Shaping a nanobody to fit a YbjN domain

A tyrosine on a beta strand of the target, a YbjN domain-containing protein from Bacteroidota, meets two loops of the starting nanobody at once: CDR2 forms a hydrogen bond with it, and CDR3 rests an aromatic ring against it. All structures and binding effects described here are computed, so they are plausible guesses and not measurements.

The target sequence is: MNFNEFMESYANEVGGQFQEYDTNKSVVIYPLGGNRYQAVLGTLKKSDITNKPSIEFTSKVCEFNTGINLENLIRANATFCSARFVLVDDFIRVEAAILEESATEAVLKDIIEEVATVADAWEHKLTGQDVH

The starting nanobody is: EVQLLESGGGEVQPGGSLRLSCAASGFIVQIDDMSWYRQAPGKQREWVSTIDVMGETYYAESVKGRFTISRDNAKNTLYLQMSSLRAEDTAVYYCAKSKPKKFQPQGDEKDYYWGQGTLVTVKP

Folding the sequences together gives this model.
């Protein structure tokens, strides 16, 4: 399966939108109801440790500030199937990764839905409003 | 019907700051690539900045470090915060939306919807 073709097909399936950045990188704009959307970026990469082909998904939550309790985010990570909060370049993001050899379309769809849903829900929780 | 309405332009001293706004209707700012362009007298319209659907920001070299693009999805509004303004920043500033199938920070102008512009004048 071509990754960007999968992303486009899935975006259409869920009533969202698709945008390609390059052959290894594209976005599903995931609808959450009520004119709410969350962009999920998918990137074909290699695992830094094993050098195996992998797929990484990320979605931006908000900019980090000292009013955000990072312990709460770490505790929340334990409640998700695939997704996890990370702090990258002063932004809180939700990320997930899977080896390409282990990925099925069904698994990828579940990952994208979780990343989008968690990122959207926690943006509101952390900022007190929709800000992105 | 897609509408883009820029505001916030005006006269400012060199080194000053302005914040431009672009109120959008007929589409959702969050799900499109949004850009600012500018056109100085006697010059072609030039790309200034883009914010993509992921919220990542891109800038022309001439404005990096001085201008900040952002958006407020709840208000369906795009912003350009301009600081350390110079005489060469004098121009009509345009808000633009595009939804190309393939992302490019500086897209093809033929696929853009444009606002009417807001004038920024930096005094000599």
């Amino acid at each position: 399966m071509n990754f960007n073709e999968f992303m486009e097909s899935y975006a259409n399936e869920v009533g969202g939108q698709f945008q390609e950045y390059d052959t290894n990188k594209s976005v599903v704009i995931y609808p959450l109801g009520g004119n709410r959307y969350q962009a999920v970026l998918g990137t074909l990469k290699k695992s830094d440790i094993t050098n195996k082909p992998s797929i990484e998904f990320t979605s931006k939550v908000c900019e980090f500030n000292t009013g955000i309790n990072l312990e709460n985010l770490i505790r929340a990570n334990a409640t998700f199937c695939s997704a996890r909060f990370v702090l990258v370049d002063d932004f809180i993001r939700v990320e997930a990764a899977i080896l390409e050899e282990s990925a099925t379309e069904a698994v990828l769809k579940d990952i994208i839905e979780e990343v989008a849903t968690v990122a959207d829900a926690w943006e509101h929780k952390l900022t007190g409003q929709d800000v992105h | 019907e897609v509408q883009l309405l820029e505001s916030g332009g005006g006269e400012v001293q060199p080194g000053g700051s302005l914040r431009l706004s672009c109120a959008a209707s007929g589409f959702i700012v969050q799900i499109d690539d949004m850009s600012w362009y500018r056109q100085a007298p006697g010059k072609q319209r030039e790309w200034v900045s883009t914010i993509d659907v992921m919220g990542e920001t891109y800038y022309a070299e001439s404005v990096k470090g001085r201008f900040t693009i952002s958006r407020d999805n709840a208000k369906n509004t795009l912003y350009l915060q301009m600081s350390s303004l110079r005489a060469e920043d004098t121009a009509v500033y345009y808000c633009a939306k595009s939804k190309p199938k393939k992302f490019q920070p500086q897209g093809d102008e033929k696929d853009y919807y444009w606002g009417q512009g807001t004038l920024v004048t930096v005094k000599p």

Numbering runs sequentially along each chain, without an antibody scheme, making that tyrosine Y21. The nanobody's CDR1 touches target Q19, I29, N35 and Y37. CDR2 covers a hydrophobic patch around target V27 and I29 and reaches the basic K60 and R93, while CDR3 pairs its backbone with that of target E20. Each candidate is made from the running best, initially the starting design, and compared with it.

The first candidate is V53L, in CDR2, where the valine rests against target I29. The modelled interface deteriorates sharply, and the nanobody can no longer be placed reliably. Leucine is also hydrophobic, but it is longer and branches farther from the backbone, so the likely problem is shape.

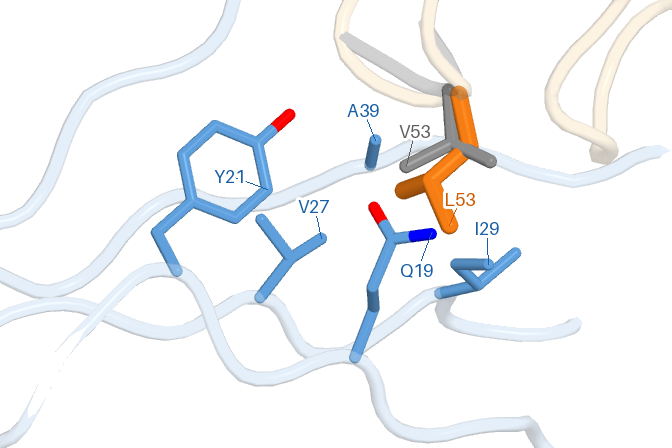
V53L is laid onto the earlier design's pose, with the old side chain gray, the new one orange and target Q19, Y21, V27, I29 and A39 blue. In every panel, a dashed line is a polar contact in that particular model; the text follows the consensus of the predictions, so the two can differ.

Q30Y+E56Q changes two loops. In CDR1, Q30 lies against target Y37 and hydrogen bonds to its backbone, while E56 in CDR2 forms salt bridges with target K60 and R93. The result is a large deterioration, with no dependable binding geometry. Glutamine lacks the charge for those bridges, and tyrosine may be too bulky at position 30, so either could be responsible.

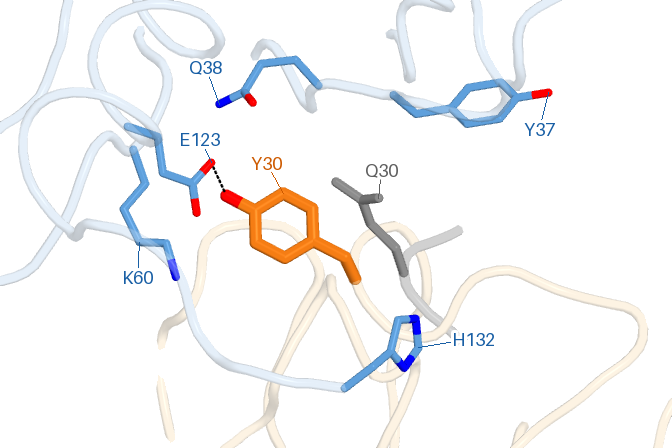
Q30Y is shown with target Y37, Q38, K60, E123 and H132.

E56D+P100T shortens the acid that bridges target K60 and R93 and replaces a CDR3 proline that grazes target Q19. The modelled interface improves, and this becomes the running best. D56 keeps only the K60 bridge, and T100 makes no lasting contact. Elsewhere, binder Q30 gains contact with target H132 and binder V53 with target Q19, while binder I28 leaves target N35. The loops may be settling differently, though neither replacement can be credited alone.

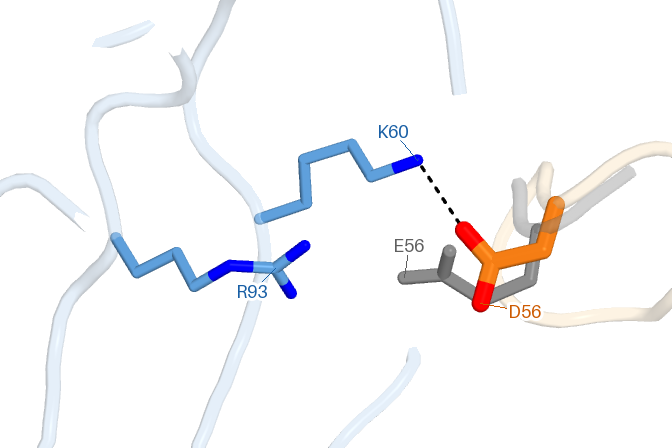
E56D is shown beside target K60 and R93.

Q104E+Q106G alters two CDR3 glutamines, neither in steady contact with the target. The modelled interface holds about level, and the pair is not carried forward. The new residues also stay out of contact, and binder Q30 loses its hold on target H132. This stretch of the loop probably contributes little directly.

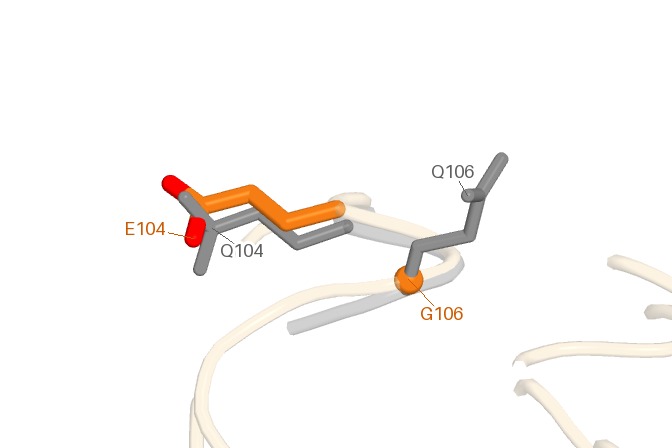
Q104E+Q106G is shown with no target residue near enough to draw.

D52Y+F103T changes both partners of target Y21. D52 in CDR2 hydrogen bonds to it, and F103 in CDR3 leans on it while pairing backbones with target E20. Here the modelled interface deteriorates severely, leaving no trustworthy pose. A large ring at 52 may crowd the target tyrosine, and a small threonine at 103 may cover it poorly.

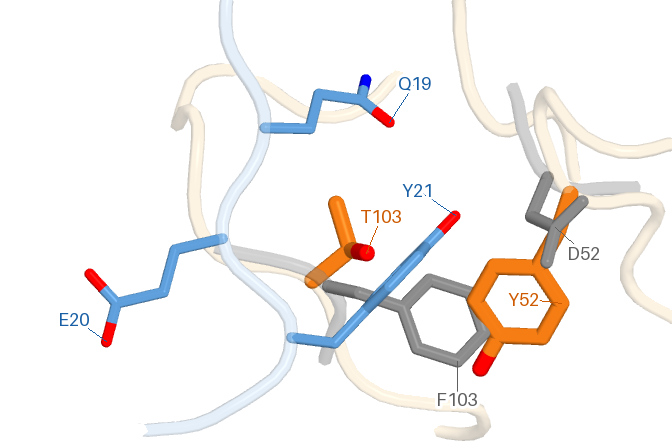
D52Y+F103T is shown with target Q19, E20 and Y21.

D33P+F103M replaces the same phenylalanine beside target Y21, along with a CDR1 aspartate that hydrogen bonds to target Q19. The pair improves the modelled interface and is carried forward. P33 now sits against Q19, and M103 preserves both the E20 backbone bond and the Y21 contact. Binder M54 also reaches Y21, while binder Q30 releases target H132. Proline may steady CDR1, and methionine seems an adequate nonpolar stand-in for the ring, but their shares are unknown.

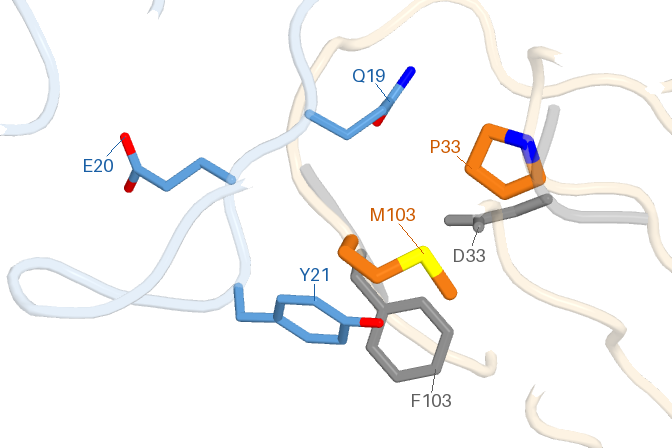
D33P+F103M is shown with target Q19, E20 and Y21.

In D56E+K101D, the aspartate paired with target K60 is lengthened and a CDR3 charge is reversed. In the running best, K101 forms a salt bridge with target E8, touches F18 and pairs backbones with E20. A steep deterioration follows, and the prediction settles on no reliable complex. Repulsion between the new aspartate and target E8 is a plausible cause, although the longer acid at 56 may contribute.

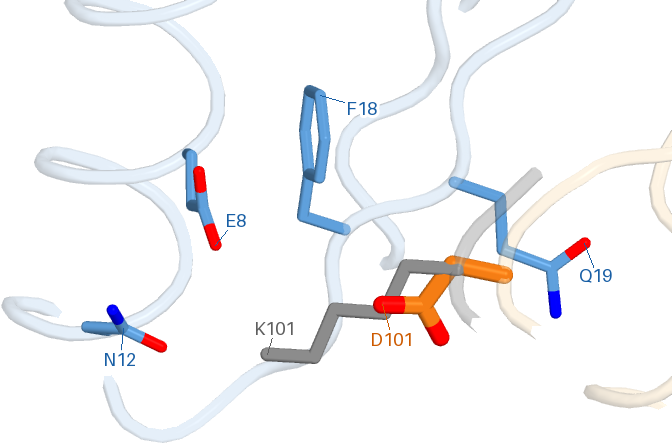
K101D is shown with target E8, N12, F18 and Q19.

D32A removes a CDR1 carboxylate that only brushes target Q17 and Q19. The modelled interface improves, giving a new running best. A32 has no persistent contact of its own, but binder I28 returns to target N35 and the backbone of binder T100 gains a hydrogen bond to target Q19. A charge near an interface is costly if it sheds water without finding a good partner, so removing this one probably helps its neighbours settle.

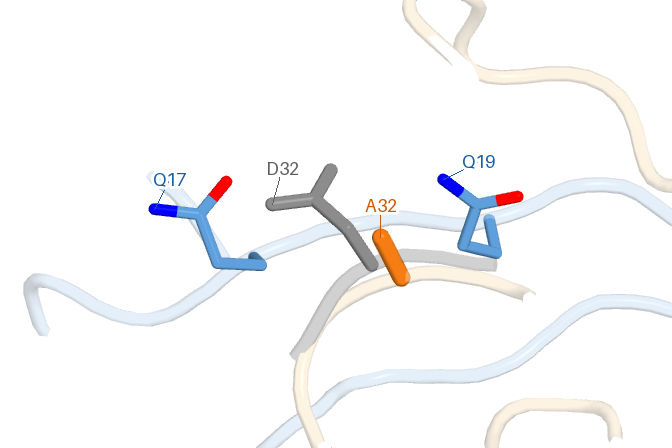
D32A is shown near target Q17 and Q19.

P33D+K102Y exchanges the proline lying against target Q19 and a CDR3 lysine that forms a salt bridge with target E20. The modelled interface deteriorates greatly. D33 hardly reaches Q19, Y102 lies against E20 without a charge to offer it, and binder I28 slips off target N35. Losing both the ion pair and the proline's fit is a likely explanation.

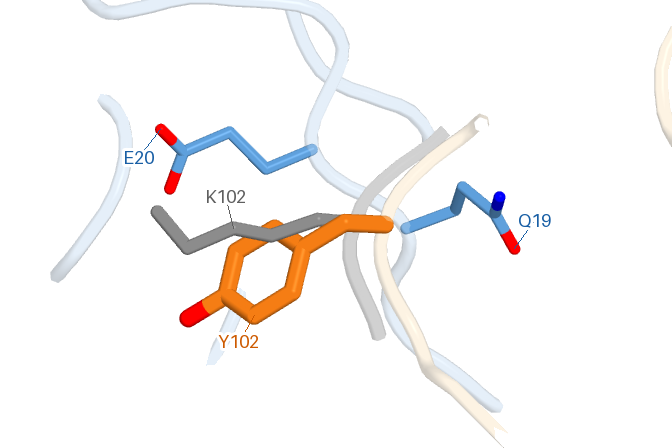
K102Y is shown with target Q19 and E20.

P33Q+V53S puts polar side chains in place of the proline on target Q19 and the valine now nestled among target Q19, V27 and I29. This candidate's modelled interface deteriorates. Q33 finds no stable partner, S53 only skims the patch, and binder I28, Q30 and T100 all lose contacts. Serine is probably too small and polar for this spot, and glutamine may loosen CDR1.

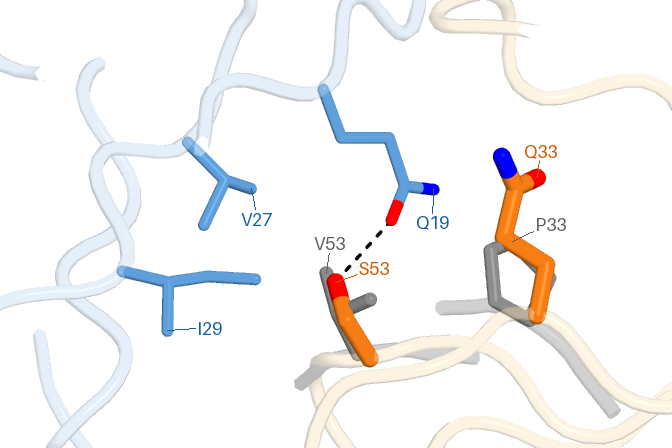
P33Q+V53S is shown with target Q19, V27 and I29.

K101N+M103F changes the two CDR3 residues that pair backbones with target E20. The lysine also contacts target E8 and F18, and the methionine lies on target Y21. With these replacements the modelled interface improves, and both join the running best. N101 trades the E8 salt bridge for a hydrogen bond, the other contacts of both positions persist, and binder M54 leaves Y21. A positive charge at 101 thus appears dispensable, though the gain could come from the asparagine, the restored ring or both.

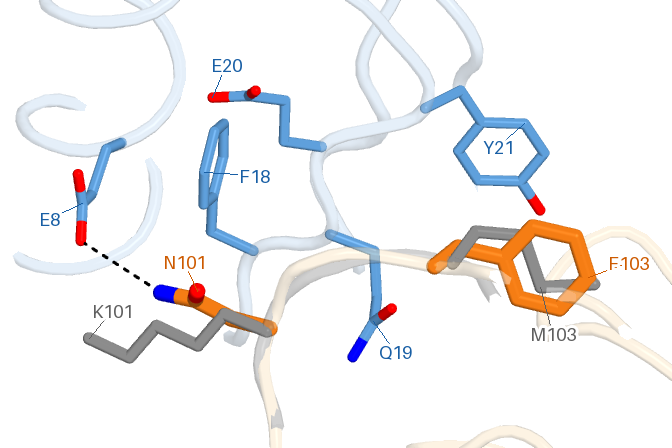
K101N+M103F is shown with target E8, F18, Q19, E20 and Y21.

V53Y places an aromatic ring where valine meets target Q19, V27 and I29. The modelled interface deteriorates by a wide margin. Y53 touches target Q19, Y21 and V27 but not I29, while binder P33 and T100 lose Q19 and binder I28 loses N35. The ring seems to make room for itself at the expense of both other loops.

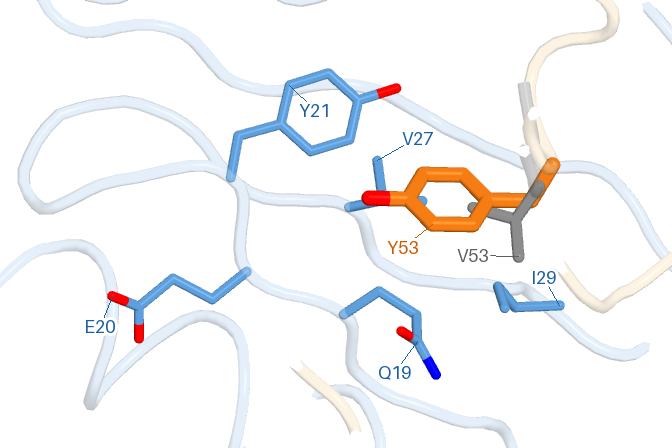
V53Y is shown with target Q19, E20, Y21, V27 and I29.

P33Q+N101K replaces the proline against target Q19 and the asparagine bonded to target E8. The outcome is a deterioration. K101 recovers the E8 salt bridge, and the backbone of binder I31 bonds to target Q17. However, Q33 scarcely meets Q19, and binder I28 and Q30 no longer rest on target N35 and Y37. The added polar contacts apparently do not offset a less well seated CDR1.

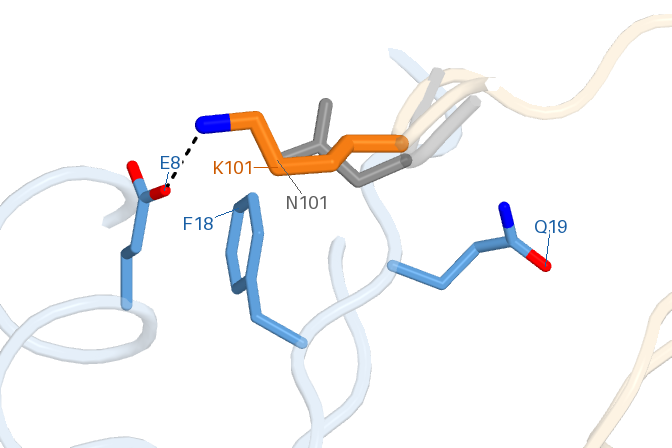
N101K is shown with target E8, F18 and Q19.

K102Y+F103N alters adjacent CDR3 residues, the lysine bridging to target E20 and the phenylalanine against target Y21. The modelled interface deteriorates heavily. Y102 merely leans on E20, and binder P33 loses target Q19. Yet N103 keeps the old contacts and adds a hydrogen bond to Y21, which binder M54 and Q104 now reach too. The contacts alone do not explain so large a drop, but both candidates containing K102Y fare badly, which casts suspicion on the lost salt bridge.

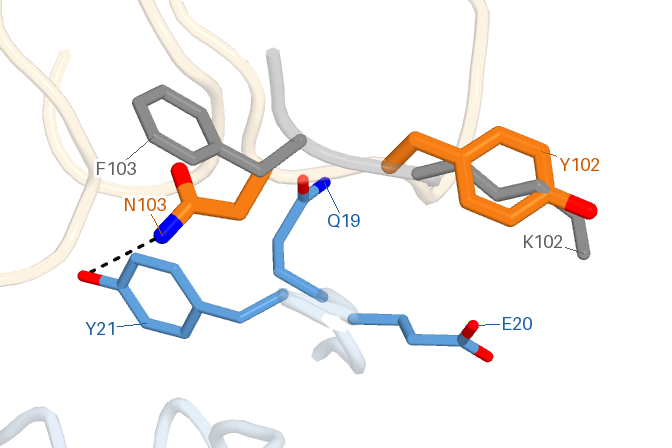
K102Y+F103N is shown with target Q19, E20 and Y21.

P33G+D52E removes the proline ring beside target Q19 and lengthens the aspartate that touches and hydrogen bonds to target Y21. A large deterioration results. G33 has no consistent contact, E52 keeps only the hydrogen bond, and binder I28, Q30 and T100 lose contacts. Both replacements add flexibility, which may make the loops harder to hold in place.

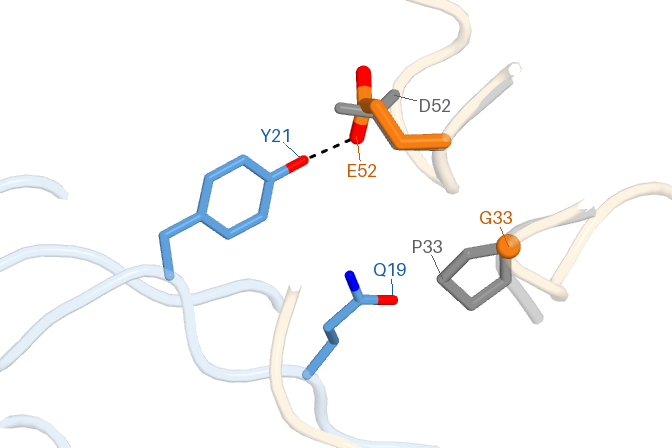
P33G+D52E is shown with target Q19 and Y21.

V53F+Y58L lies wholly in CDR2, changing the valine among target Q19, V27 and I29 and a tyrosine at the fringe of target Y21. The modelled interface deteriorates drastically, and no convincing placement emerges. Crowding at 53 would agree with the leucine and tyrosine results, although an effect of Y58L cannot be excluded.

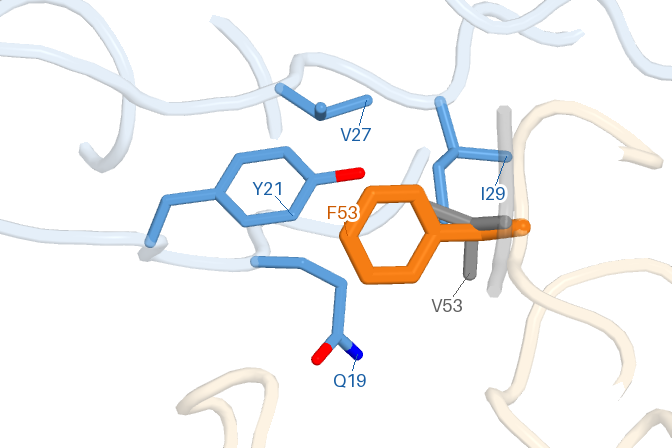
V53F is shown with target Q19, Y21, V27 and I29.

V53A+D56E trims that same valine and lengthens the aspartate paired with target K60. The modelled interface deteriorates. A53 retains only target I29, E56 bridges to both K60 and R93, and binder I28, Q30 and T100 lose contacts. Alanine probably underfills the patch, and the extra salt bridge does not rescue the pair.

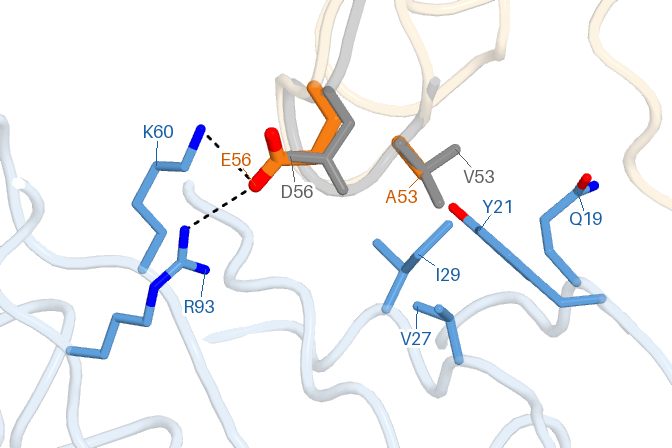
V53A+D56E is shown with target Q19, Y21, V27, I29, K60 and R93.

The best design overall is the one produced by K101N+M103F. With position 103 back at phenylalanine, it differs from the start by D32A+D33P+E56D+P100T+K101N. Its interface is confidently predicted and ranks far above the starting one.

Its sequence is: EVQLLESGGGEVQPGGSLRLSCAASGFIVQIAPMSWYRQAPGKQREWVSTIDVMGDTYYAESVKGRFTISRDNAKNTLYLQMSSLRAEDTAVYYCAKSKTNKFQPQGDEKDYYWGQGTLVTVKP

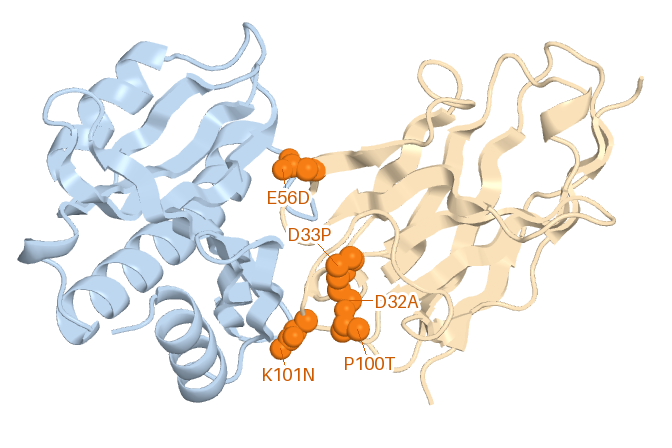
The whole final complex is shown with the target pale blue, the binder pale orange and the side chains that differ from the start as orange spheres.

Against this target, the predictions favor a compact hydrophobic residue at binder position 53, where valine fits among target Q19, V27 and I29, with binder M54 alongside covering target V27, A39 and L41. They favor short acids in the same loop, D52 for target Y21 and D56 for target K60. In CDR1 they prefer a small neutral residue at 32 and proline at 33 against target Q19, while binder I28, Q30 and I31 cover the surface around target N35 and Y37. In CDR3 they favor backbone pairing with target E20, a backbone bond from T100 to target Q19, a hydrogen bond donor at 101 for target E8, lysine at 102 for E20, and a large nonpolar side chain at 103 for Y21.

The predictions disfavor larger or smaller side chains at 53, glutamine, glycine or aspartate at 33, longer residues at 52, an acid at 101, small polar residues at 103, and loss of charge at 56 or 102. Only the benefit of alanine at 32 and the cost of bulk at 53 rest on single replacements, so the other preferences are less certain.